How does a small protein hold on to a helical surface where greasy patches sit among acidic and basic side chains? It has to cover the hydrocarbon while finding partners for the charges. That was the problem posed to a 91-residue minibinder by the terminase small subunit from Caudoviricetes, or possibly one domain of it. None of these binders was made or assayed; every structure and binding effect was a prediction.

The target: MNTHREDAAFFLERARTNPDTAEALADSTAAVAHATLALVEEQRTANLQAYMADTMAERRNTKGVGAAGLKVIDDWISEKMKEIRERLGMEK

The starting binder: SLVSVLVMAAAAVLAVLRFIDASRRVRRRRFRRRVDSDDDDPDARIEAWEKEREINQLYQDARQVALDVLERVAEEVAEAVSSRSRRRRRR

A model of the two together, with the target as the first chain:
């Protein structure tokens, strides 16, 4: 299965070498669409990474909850990090 | 044109993502001021932390919906031009 980045490059090269204007336009449009899908994938990864970083920063700034409170918070964070890693792993 | 539709959709989604991020930053600063002033009750602090996490999940979900919309538009554009190519080959 080709990545969207690979498909964008394929359609762009095919458009570049085709003298038929309508066919080149269709391939250029496909290239832009696949480039956009590659950017969506990258933005989803960036959003999840930022969410992880924000969660850990908030954990570091948490005070006055006691040992039991920290356990509740750390258990929640552990579950959330598991969910995020599963979503990132689905991008393979 | 299909390219114009895609570019406009991407610009709109980018603007929505920036708005979501800005709104979250303002919300986060208000949350920190309140938590810092409520410093003697561990149960209240835990509850505030949990509520903030739920709200932050909603912001994350909103970001995902915005990207799902852009993904759908881009997929439809790719399918549309693929359909045109297949029809030409059958002639």
């Amino acid at each position: 299965m080709n990545t969207h980045r690979e498909d964008a490059a394929f359609f762009l090269e095919r458009a570049r070498t085709n003298p038929d204007t309508a066919e080149a336009l269709a391939d250029s449009t496909a290239a832009v669409a696949h480039a956009t899908l590659a950017l969506v994938e990258e933005q989803r990864t960036a959003n999840l990474q930022a969410y992880m970083a924000d969660t850990m920063a908030e954990r570091r700034n948490t005070k006055g909850v006691g040992a039991a409170g920290l356990k509740v918070i750390d258990d929640w964070i552990s579950e959330k990090m598991k969910e995020i890693r599963e979503r990132l792993g689905m991008e393979k | 044109s299909l390219v114009s539709v895609l570019v406009m959709a991407a610009a709109a989604v980018l603007a929505v993502l920036r708005f979501i991020d800005a709104s979250r930053r303002v919300r986060r600063r208000r949350f920190r001021r309140r938590v810092d002033s409520d410093d003697d009750d561990p149960d209240a602090r835990i509850e505030a932390w949990e509520k903030e996490r739920e709200i932050n999940q909603l912001y994350q979900d909103a970001r995902q919906v915005a990207l799902d919309v852009l993904e759908r538009v881009a997929e439809e554009v790719a399918e549309a031009v693929s359909s045109r190519s297949r029809r030409r080959r059958r002639r």

## Mutant 1: positions 45 and 88

Bearing Arg45→Gln and Arg88→His, the binder was predicted to bind about as strongly as the starting design, which remained the running best. Arg45 had hydrogen-bonded to the backbone of target Lys63, whereas glutamine simply rested against Val65 in the same loop. His88 gave up a salt bridge to target Glu23. Apparently both outlying links were dispensable.

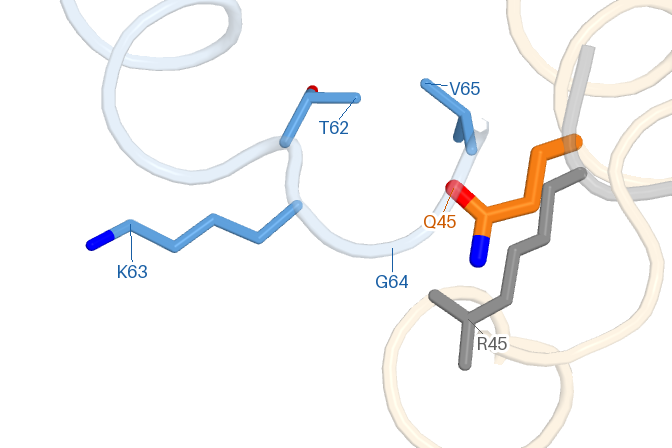
Arg45→Gln beside target Thr62 to Val65, with the old side chain gray, the new one orange and the target's residues blue. Only one of the repeated predictions is pictured each time, with dashes for its possible hydrogen bonds; the discussion ignores those that don't recur across predictions.

## Mutant 2: positions 24, 45 and 60

The predicted effect of Arg24→Glu, Arg45→Glu and Gln60→Glu on binding was a large reduction, and they were dropped. The binder sat differently: position 24 traded target Asp54 for Arg5, position 45 moved to target Met56, and position 60 left target Tyr51. So much negative charge plausibly clashed with the acidic patch around Asp54.

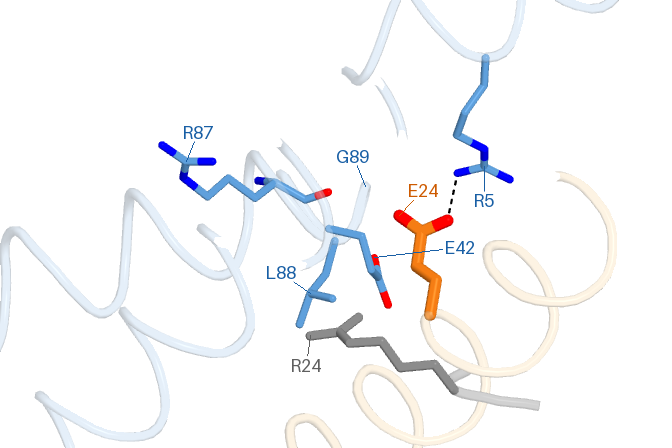
Arg24→Glu, with the old binder laid onto the new pose, showing target Arg5, Glu42 and Arg87 to Gly89.

## Mutant 3: positions 50, 70 and 78

Next came Glu50→Tyr, Leu70→Ser and Ala78→Gly. Predicted binding was sharply diminished, and the mutant was discarded. It could not be placed reliably, so only the old contacts offered clues. Leu70 had covered target Thr36 and Val40, while the other two merely grazed the target. Serine may have uncovered that patch, and glycine may have loosened the helix.

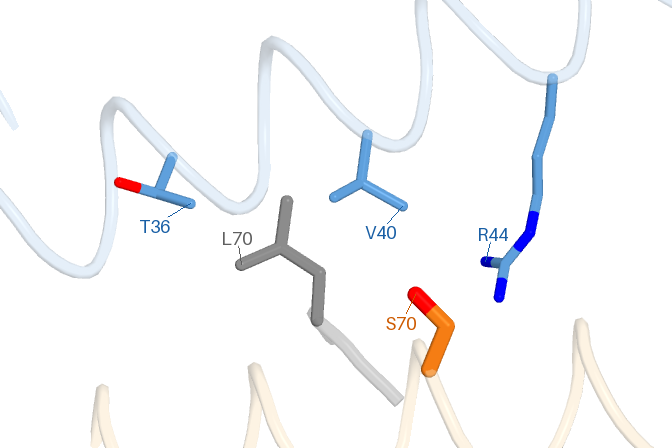
Leu70→Ser, laid onto the earlier pose, with target Thr36, Val40 and Arg44.

## Mutant 4: positions 46, 67 and 68

The Ile46→Leu, Leu67→Glu and Asp68→Glu mutant looked like a far worse binder in the prediction and was set aside. Again no dependable arrangement emerged. Ile46 had touched target Val65 and Gly69, Leu67 had lain against target Gln43 and Arg44, and Asp68 had paired with that arginine. My suspicion fell on the charge at 67, since the other replacements were conservative.

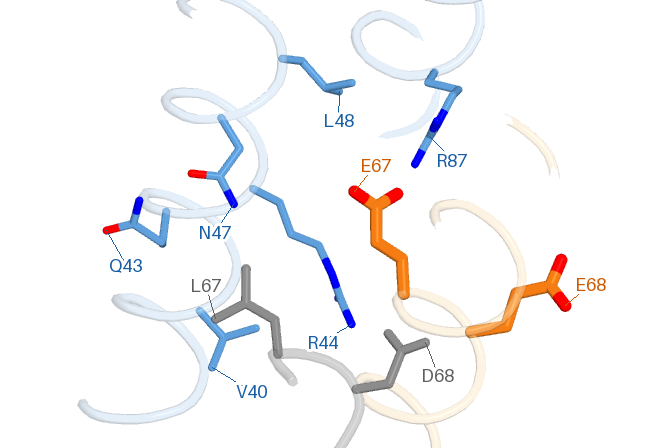
Leu67→Glu and Asp68→Glu, laid onto the earlier pose, with target residues including Val40, Gln43 and Arg44.

## Mutant 5: positions 32 and 71

With Arg32→Thr and Glu71→Phe, the binder was expected to bind less strongly, so neither was kept. Threonine lost the salt bridge to target Glu58. Phenylalanine spread over target Leu37, Val40 and Arg44 but could not pair with the arginine's charge. The added hydrophobic contact seemingly failed to repay the lost ion pairs.

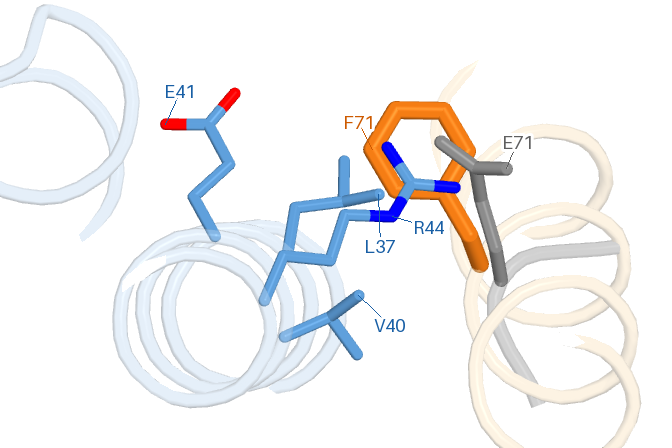
Glu71→Phe among target Leu37, Val40, Glu41 and Arg44.

## Mutant 6: positions 35 and 56

The computed effect of Val35→Ala and Asn56→Gln was an improvement, and this became the running best. Position 35 had no lasting contact either way, and the longer Gln56 brushed target Asp54 as well as Tyr51. These contacts explained little. Perhaps residues more comfortable in a helix settled the binder, for its Ile46 now reached target Ile73 and its Trp49 reached Thr55.

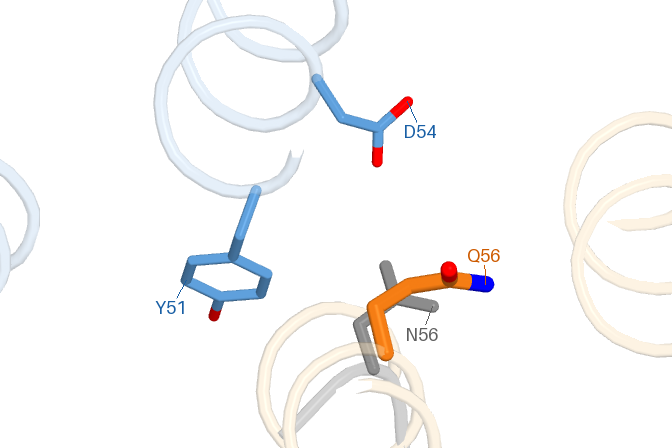
Asn56→Gln near target Tyr51 and Asp54.

## Mutant 7: positions 28 and 64

Then Arg28→Lys and Gln64→Glu were examined. Predicted binding was essentially unaffected, and the running best stood. Lysine preserved the salt bridges to target Asp54 and Glu58. Glu64 turned a simple contact with target Arg44 into an ion pair and also reached Arg87. Losses elsewhere, at binder Ile46 and Trp49, may have offset any gain.

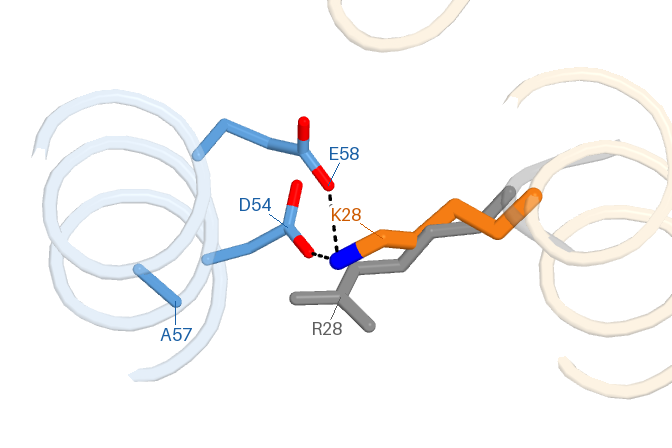
Arg28→Lys with target Asp54, Ala57 and Glu58.

## Mutant 8: positions 32, 45 and 78

The Arg32→Glu, Arg45→Gln and Ala78→Leu mutant looked much worse in the model and went no further. The binder shifted, Gln45 left the target's loop, and Leu78 only skimmed target Thr29. Glu32 abandoned target Glu58 for Met90. Because Gln45 had been tolerated earlier, repulsion between those glutamates was a likelier culprit, though leucine may have contributed.

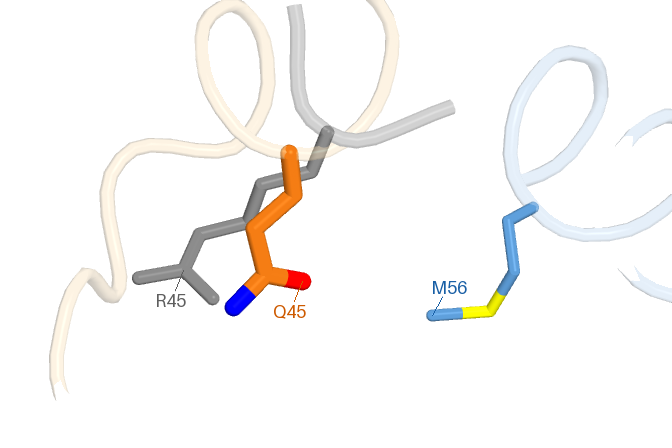
Arg45→Gln, with the old binder laid onto the new pose, showing target Met56.

## Mutant 9: positions 53 and 64

Carrying Arg53→Gln and Gln64→Ile, the binder was predicted to hold the target less tightly and was rejected. Arg53 had tied together the target's Tyr51 backbone, Asp54, Thr55, Glu58 and Trp76; glutamine kept only Trp76. Ile64 let go of target Arg44. A shorter, neutral residue probably could not replace arginine's combination of reach and charge.

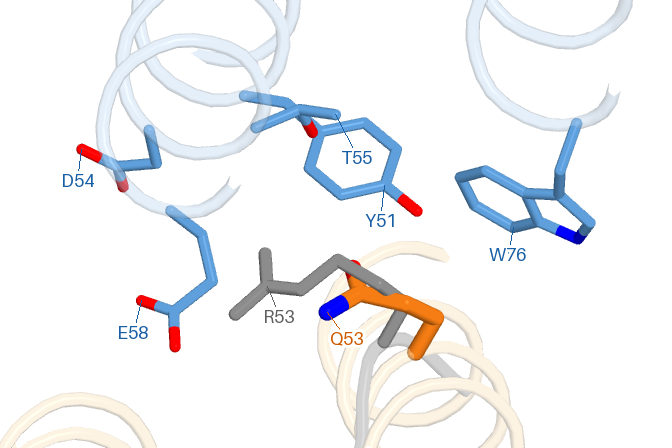
Arg53→Gln with target Tyr51, Asp54, Thr55, Glu58 and Trp76.

## Mutant 10: positions 3, 14 and 85

Judged against the running best, the predicted effect of Val3→Leu, Leu14→Phe and Ser85→Leu was an improvement, and all were carried forward. Leu3 extended from target Thr29 to Val32. Positions 14 and 85, previously without steady partners, now met target Gln43 and Glu23, respectively. Larger hydrophobic side chains presumably widened the buried surface, though none could be credited alone.

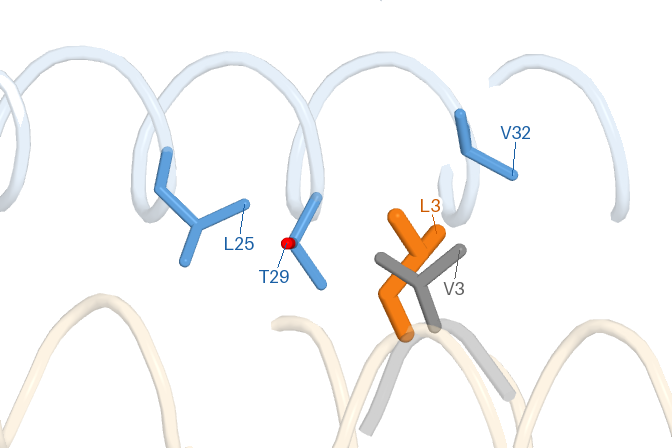
Val3→Leu beside target Leu25, Thr29 and Val32.

## Mutant 11: positions 61, 75 and 89

Here the replacements were Asp61→Ser, Glu75→Gln and Arg89→Ala. Computed binding hardly moved, and they were not adopted. Position 61 stayed off the interface, Gln75 leaned on target Leu37 as glutamate had, and Ala89 lost a salt bridge to target Glu23. That terminal ion pair seemed to matter little.

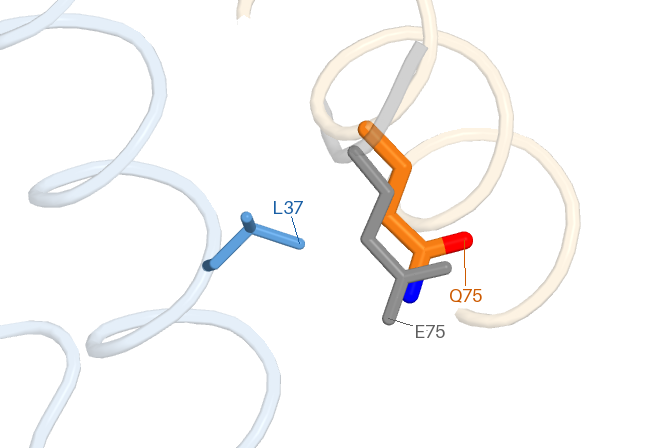
Glu75→Gln next to target Leu37.

## Mutant 12: positions 34 and 57

The Arg34→Glu and Gln57→Asp mutant looked neither better nor worse in the prediction, leaving the running best in place. Position 34 had no regular partner. Asp57 kept the hydrogen bond to target Tyr51 and turned the one to Lys80 into a salt bridge. Meanwhile binder Arg53 lost its bridge to target Asp54, perhaps evening the balance.

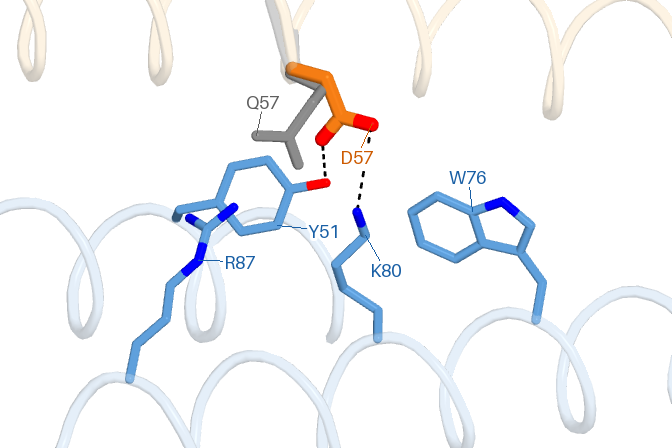
Gln57→Asp with target Tyr51, Trp76, Lys80 and Arg87.

## Mutant 13: positions 3, 17 and 74

Bearing Leu3→Glu, Leu17→Phe and Ala74→Ser, the binder was predicted to bind far less strongly and was discarded. Phe17 still met target Gln43, but Glu3 left target Thr29 and Val32, and Ser74 kept target Leu37 while losing Thr36. Binder Leu6 also slipped off target Ala33 and Thr36. Polar groups apparently suited this largely nonpolar stripe poorly.

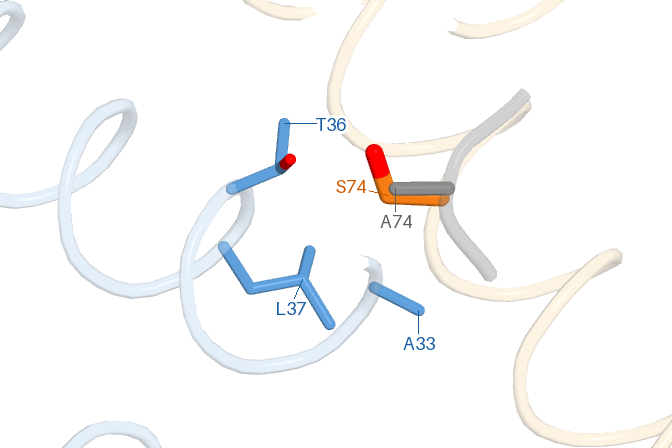
Ala74→Ser facing target Ala33, Thr36 and Leu37.

## Mutant 14: positions 28 and 61

The modelled effect of Arg28→Met and Asp61→Ser was neutral, so the running best stayed. Methionine touched target Glu58 but gave up the salt bridges to it and Asp54, while position 61 remained uninvolved. Neighbouring arginines on the binder may have served that acidic patch well enough.

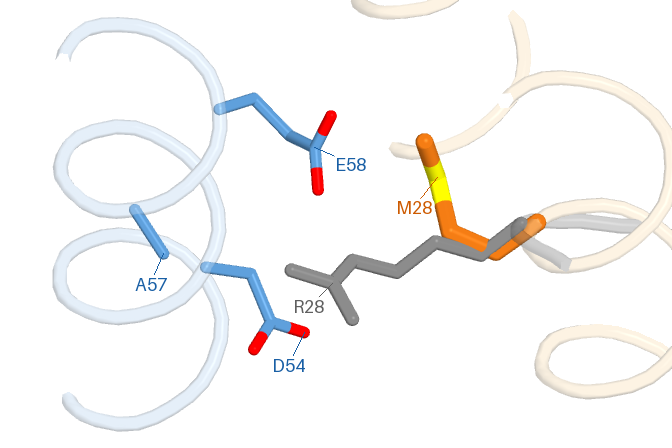
Arg28→Met with target Asp54, Ala57 and Glu58.

## Mutant 15: positions 45 and 74

Arg45→Tyr and Ala74→Lys were examined next. Predicted binding fell steeply, and both were dropped. No trustworthy complex was obtained. Arg45 had held the target's loop, and Ala74 had nestled against target Thr36 and Leu37. A long, charged lysine probably fitted that snug spot badly, although tyrosine could not be cleared.

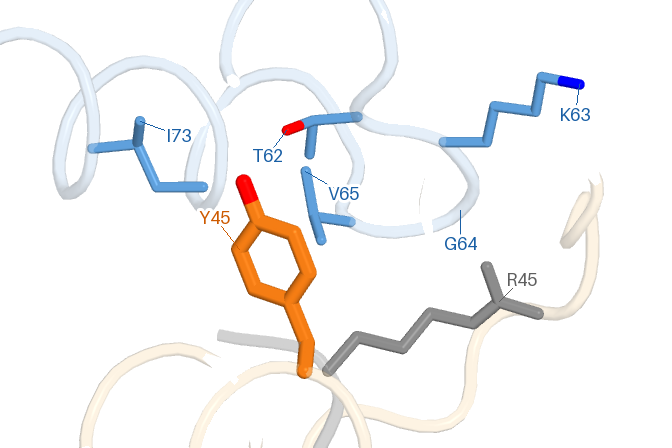
Arg45→Tyr, laid onto the earlier pose, with target Thr62 to Val65 and Ile73.

## Mutant 16: positions 45, 81 and 89

The Arg45→Asp, Val81→Gly and Arg89→Phe mutant looked like a weaker binder in the model and was not kept. Asp45 only skimmed the target's loop, and Phe89 lost target Glu23. Gly81 vacated the patch of target Ala26, Thr29 and Ala30. Since the other two arginines had been replaced before without predicted harm, the missing valine was my leading suspect.

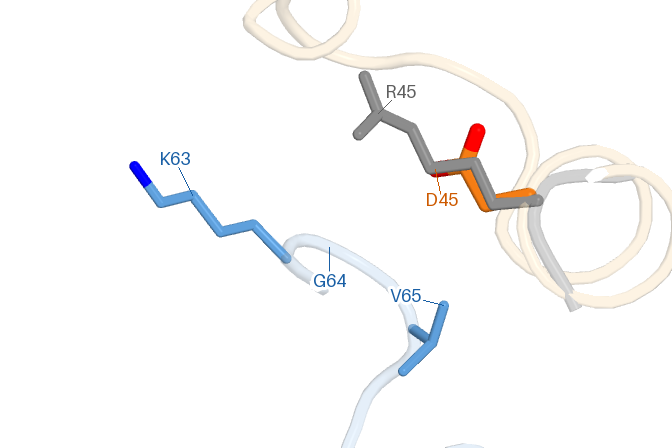
Arg45→Asp near target Lys63, Gly64 and Val65.

## Mutant 17: positions 74, 75 and 89

With Ala74→Val, Glu75→Lys and Arg89→Gln, the binder was expected to bind with much the same strength, and the running best held. Val74 added target Ala33 to Thr36 and Leu37, Lys75 still touched Leu37, and Gln89 met target Glu23 without an ion pair. Position 74 thus seemed to accept modest nonpolar growth, and 75 either charge.

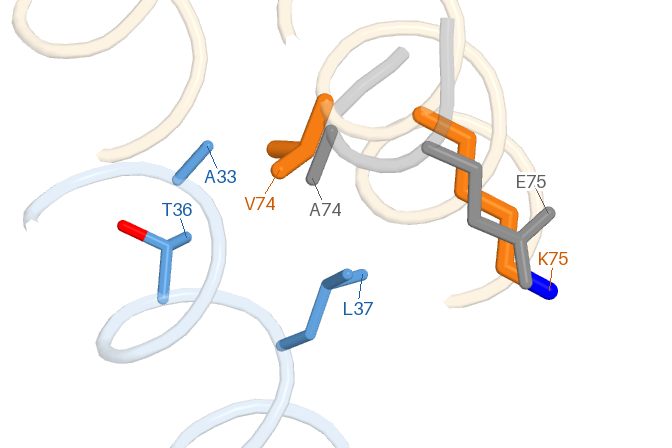
Ala74→Val and Glu75→Lys with target Ala33, Thr36 and Leu37.

## Mutant 18: positions 46 and 78

The predicted effect of Ile46→Val and Ala78→Ile was neutral, and neither was retained. Val46 added target Val72 and Ile73 to Val65 and Gly69. Ile78 settled against target Ala33 and His34, which alanine had only brushed. The extra contact brought no evident benefit, possibly because binder Gln57 lost target Tyr51 and Val81 lost Ala30.

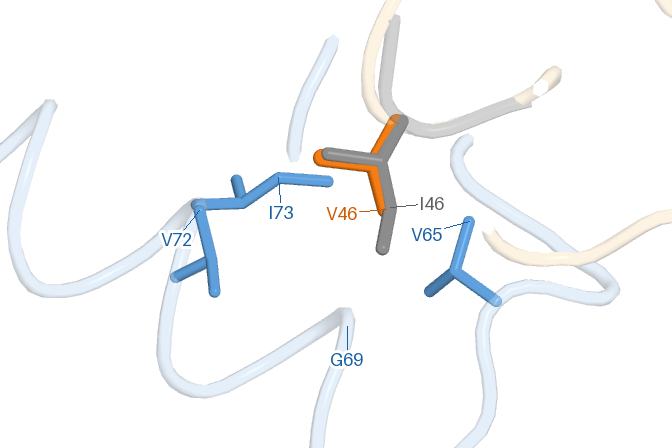
Ile46→Val among target Val65, Gly69, Val72 and Ile73.

## Mutant 19: positions 6, 17 and 45

Here Leu6→Trp, Leu17→Gln and Arg45→Gly were examined. Computed binding was greatly diminished, and the mutant was rejected. Trp6 kept target Val32 and Thr36 but lost Ala33, Gln17 gained a hydrogen bond to target Asn47, and Gly45 all but released the target's loop. Binder Leu3 and Arg32 lost contacts too. The bulky indole may have fitted poorly, or glycine may have weakened the helix.

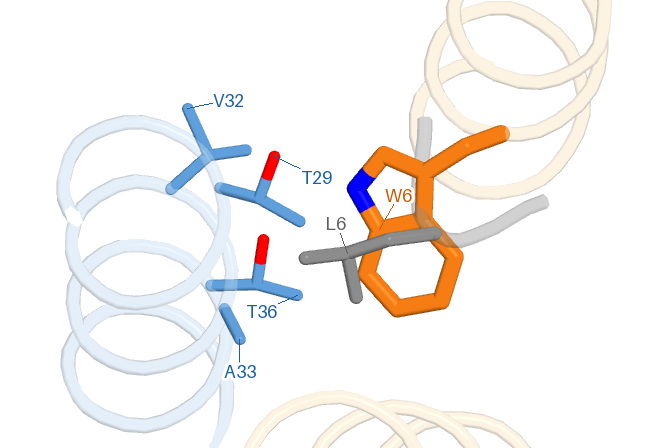
Leu6→Trp with target Thr29, Val32, Ala33 and Thr36.

## What the predictions favored

The best design overall was mutant 10, which combined Val3→Leu, Leu14→Phe, Val35→Ala, Asn56→Gln and Ser85→Leu. It was predicted to bind better than the start, with a confidently modelled interface.

Its sequence: SLLSVLVMAAAAVFAVLRFIDASRRVRRRRFRRRADSDDDDPDARIEAWEKEREIQQLYQDARQVALDVLERVAEEVAEAVSSRLRRRRRR

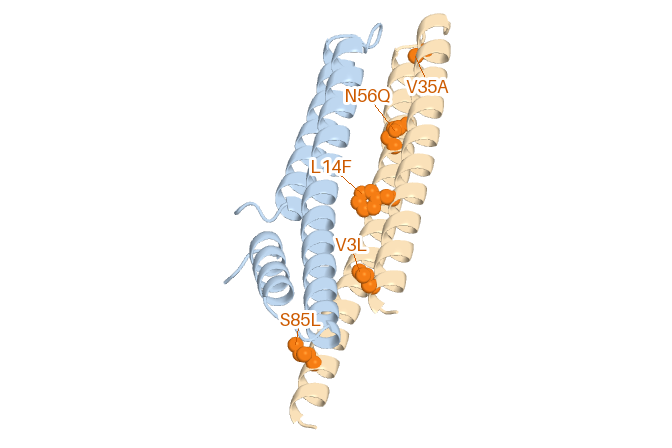
The final complex, with the target pale blue, the binder pale orange and the side chains that differ from the start as orange spheres.

Because replacements always came in groups, the lessons were inferences. The predictions favored nonpolar side chains at binder positions 3, 6, 67, 70 and 81, with a small one at 74, along the target helix from Ala26 to Arg44. Phe14 and Leu85 extended that cover. Binder Ile46 and Trp49 covered a second patch, from target Val65 to Ile77, although Trp49 was never varied.

Between those patches, the models preferred arginines at binder positions 24, 32 and 53 facing target Asp54 and Glu58, acids at 68 and 71 facing target Arg44, and a hydrogen-bonding residue at 57 for target Tyr51 and Lys80. Binder positions 28, 61, 75, 88 and 89 were more forgiving. What they disfavored were acids facing the target's acidic patch, polar or oversized residues along its nonpolar stripe, and glycine in the binder's contacting helix.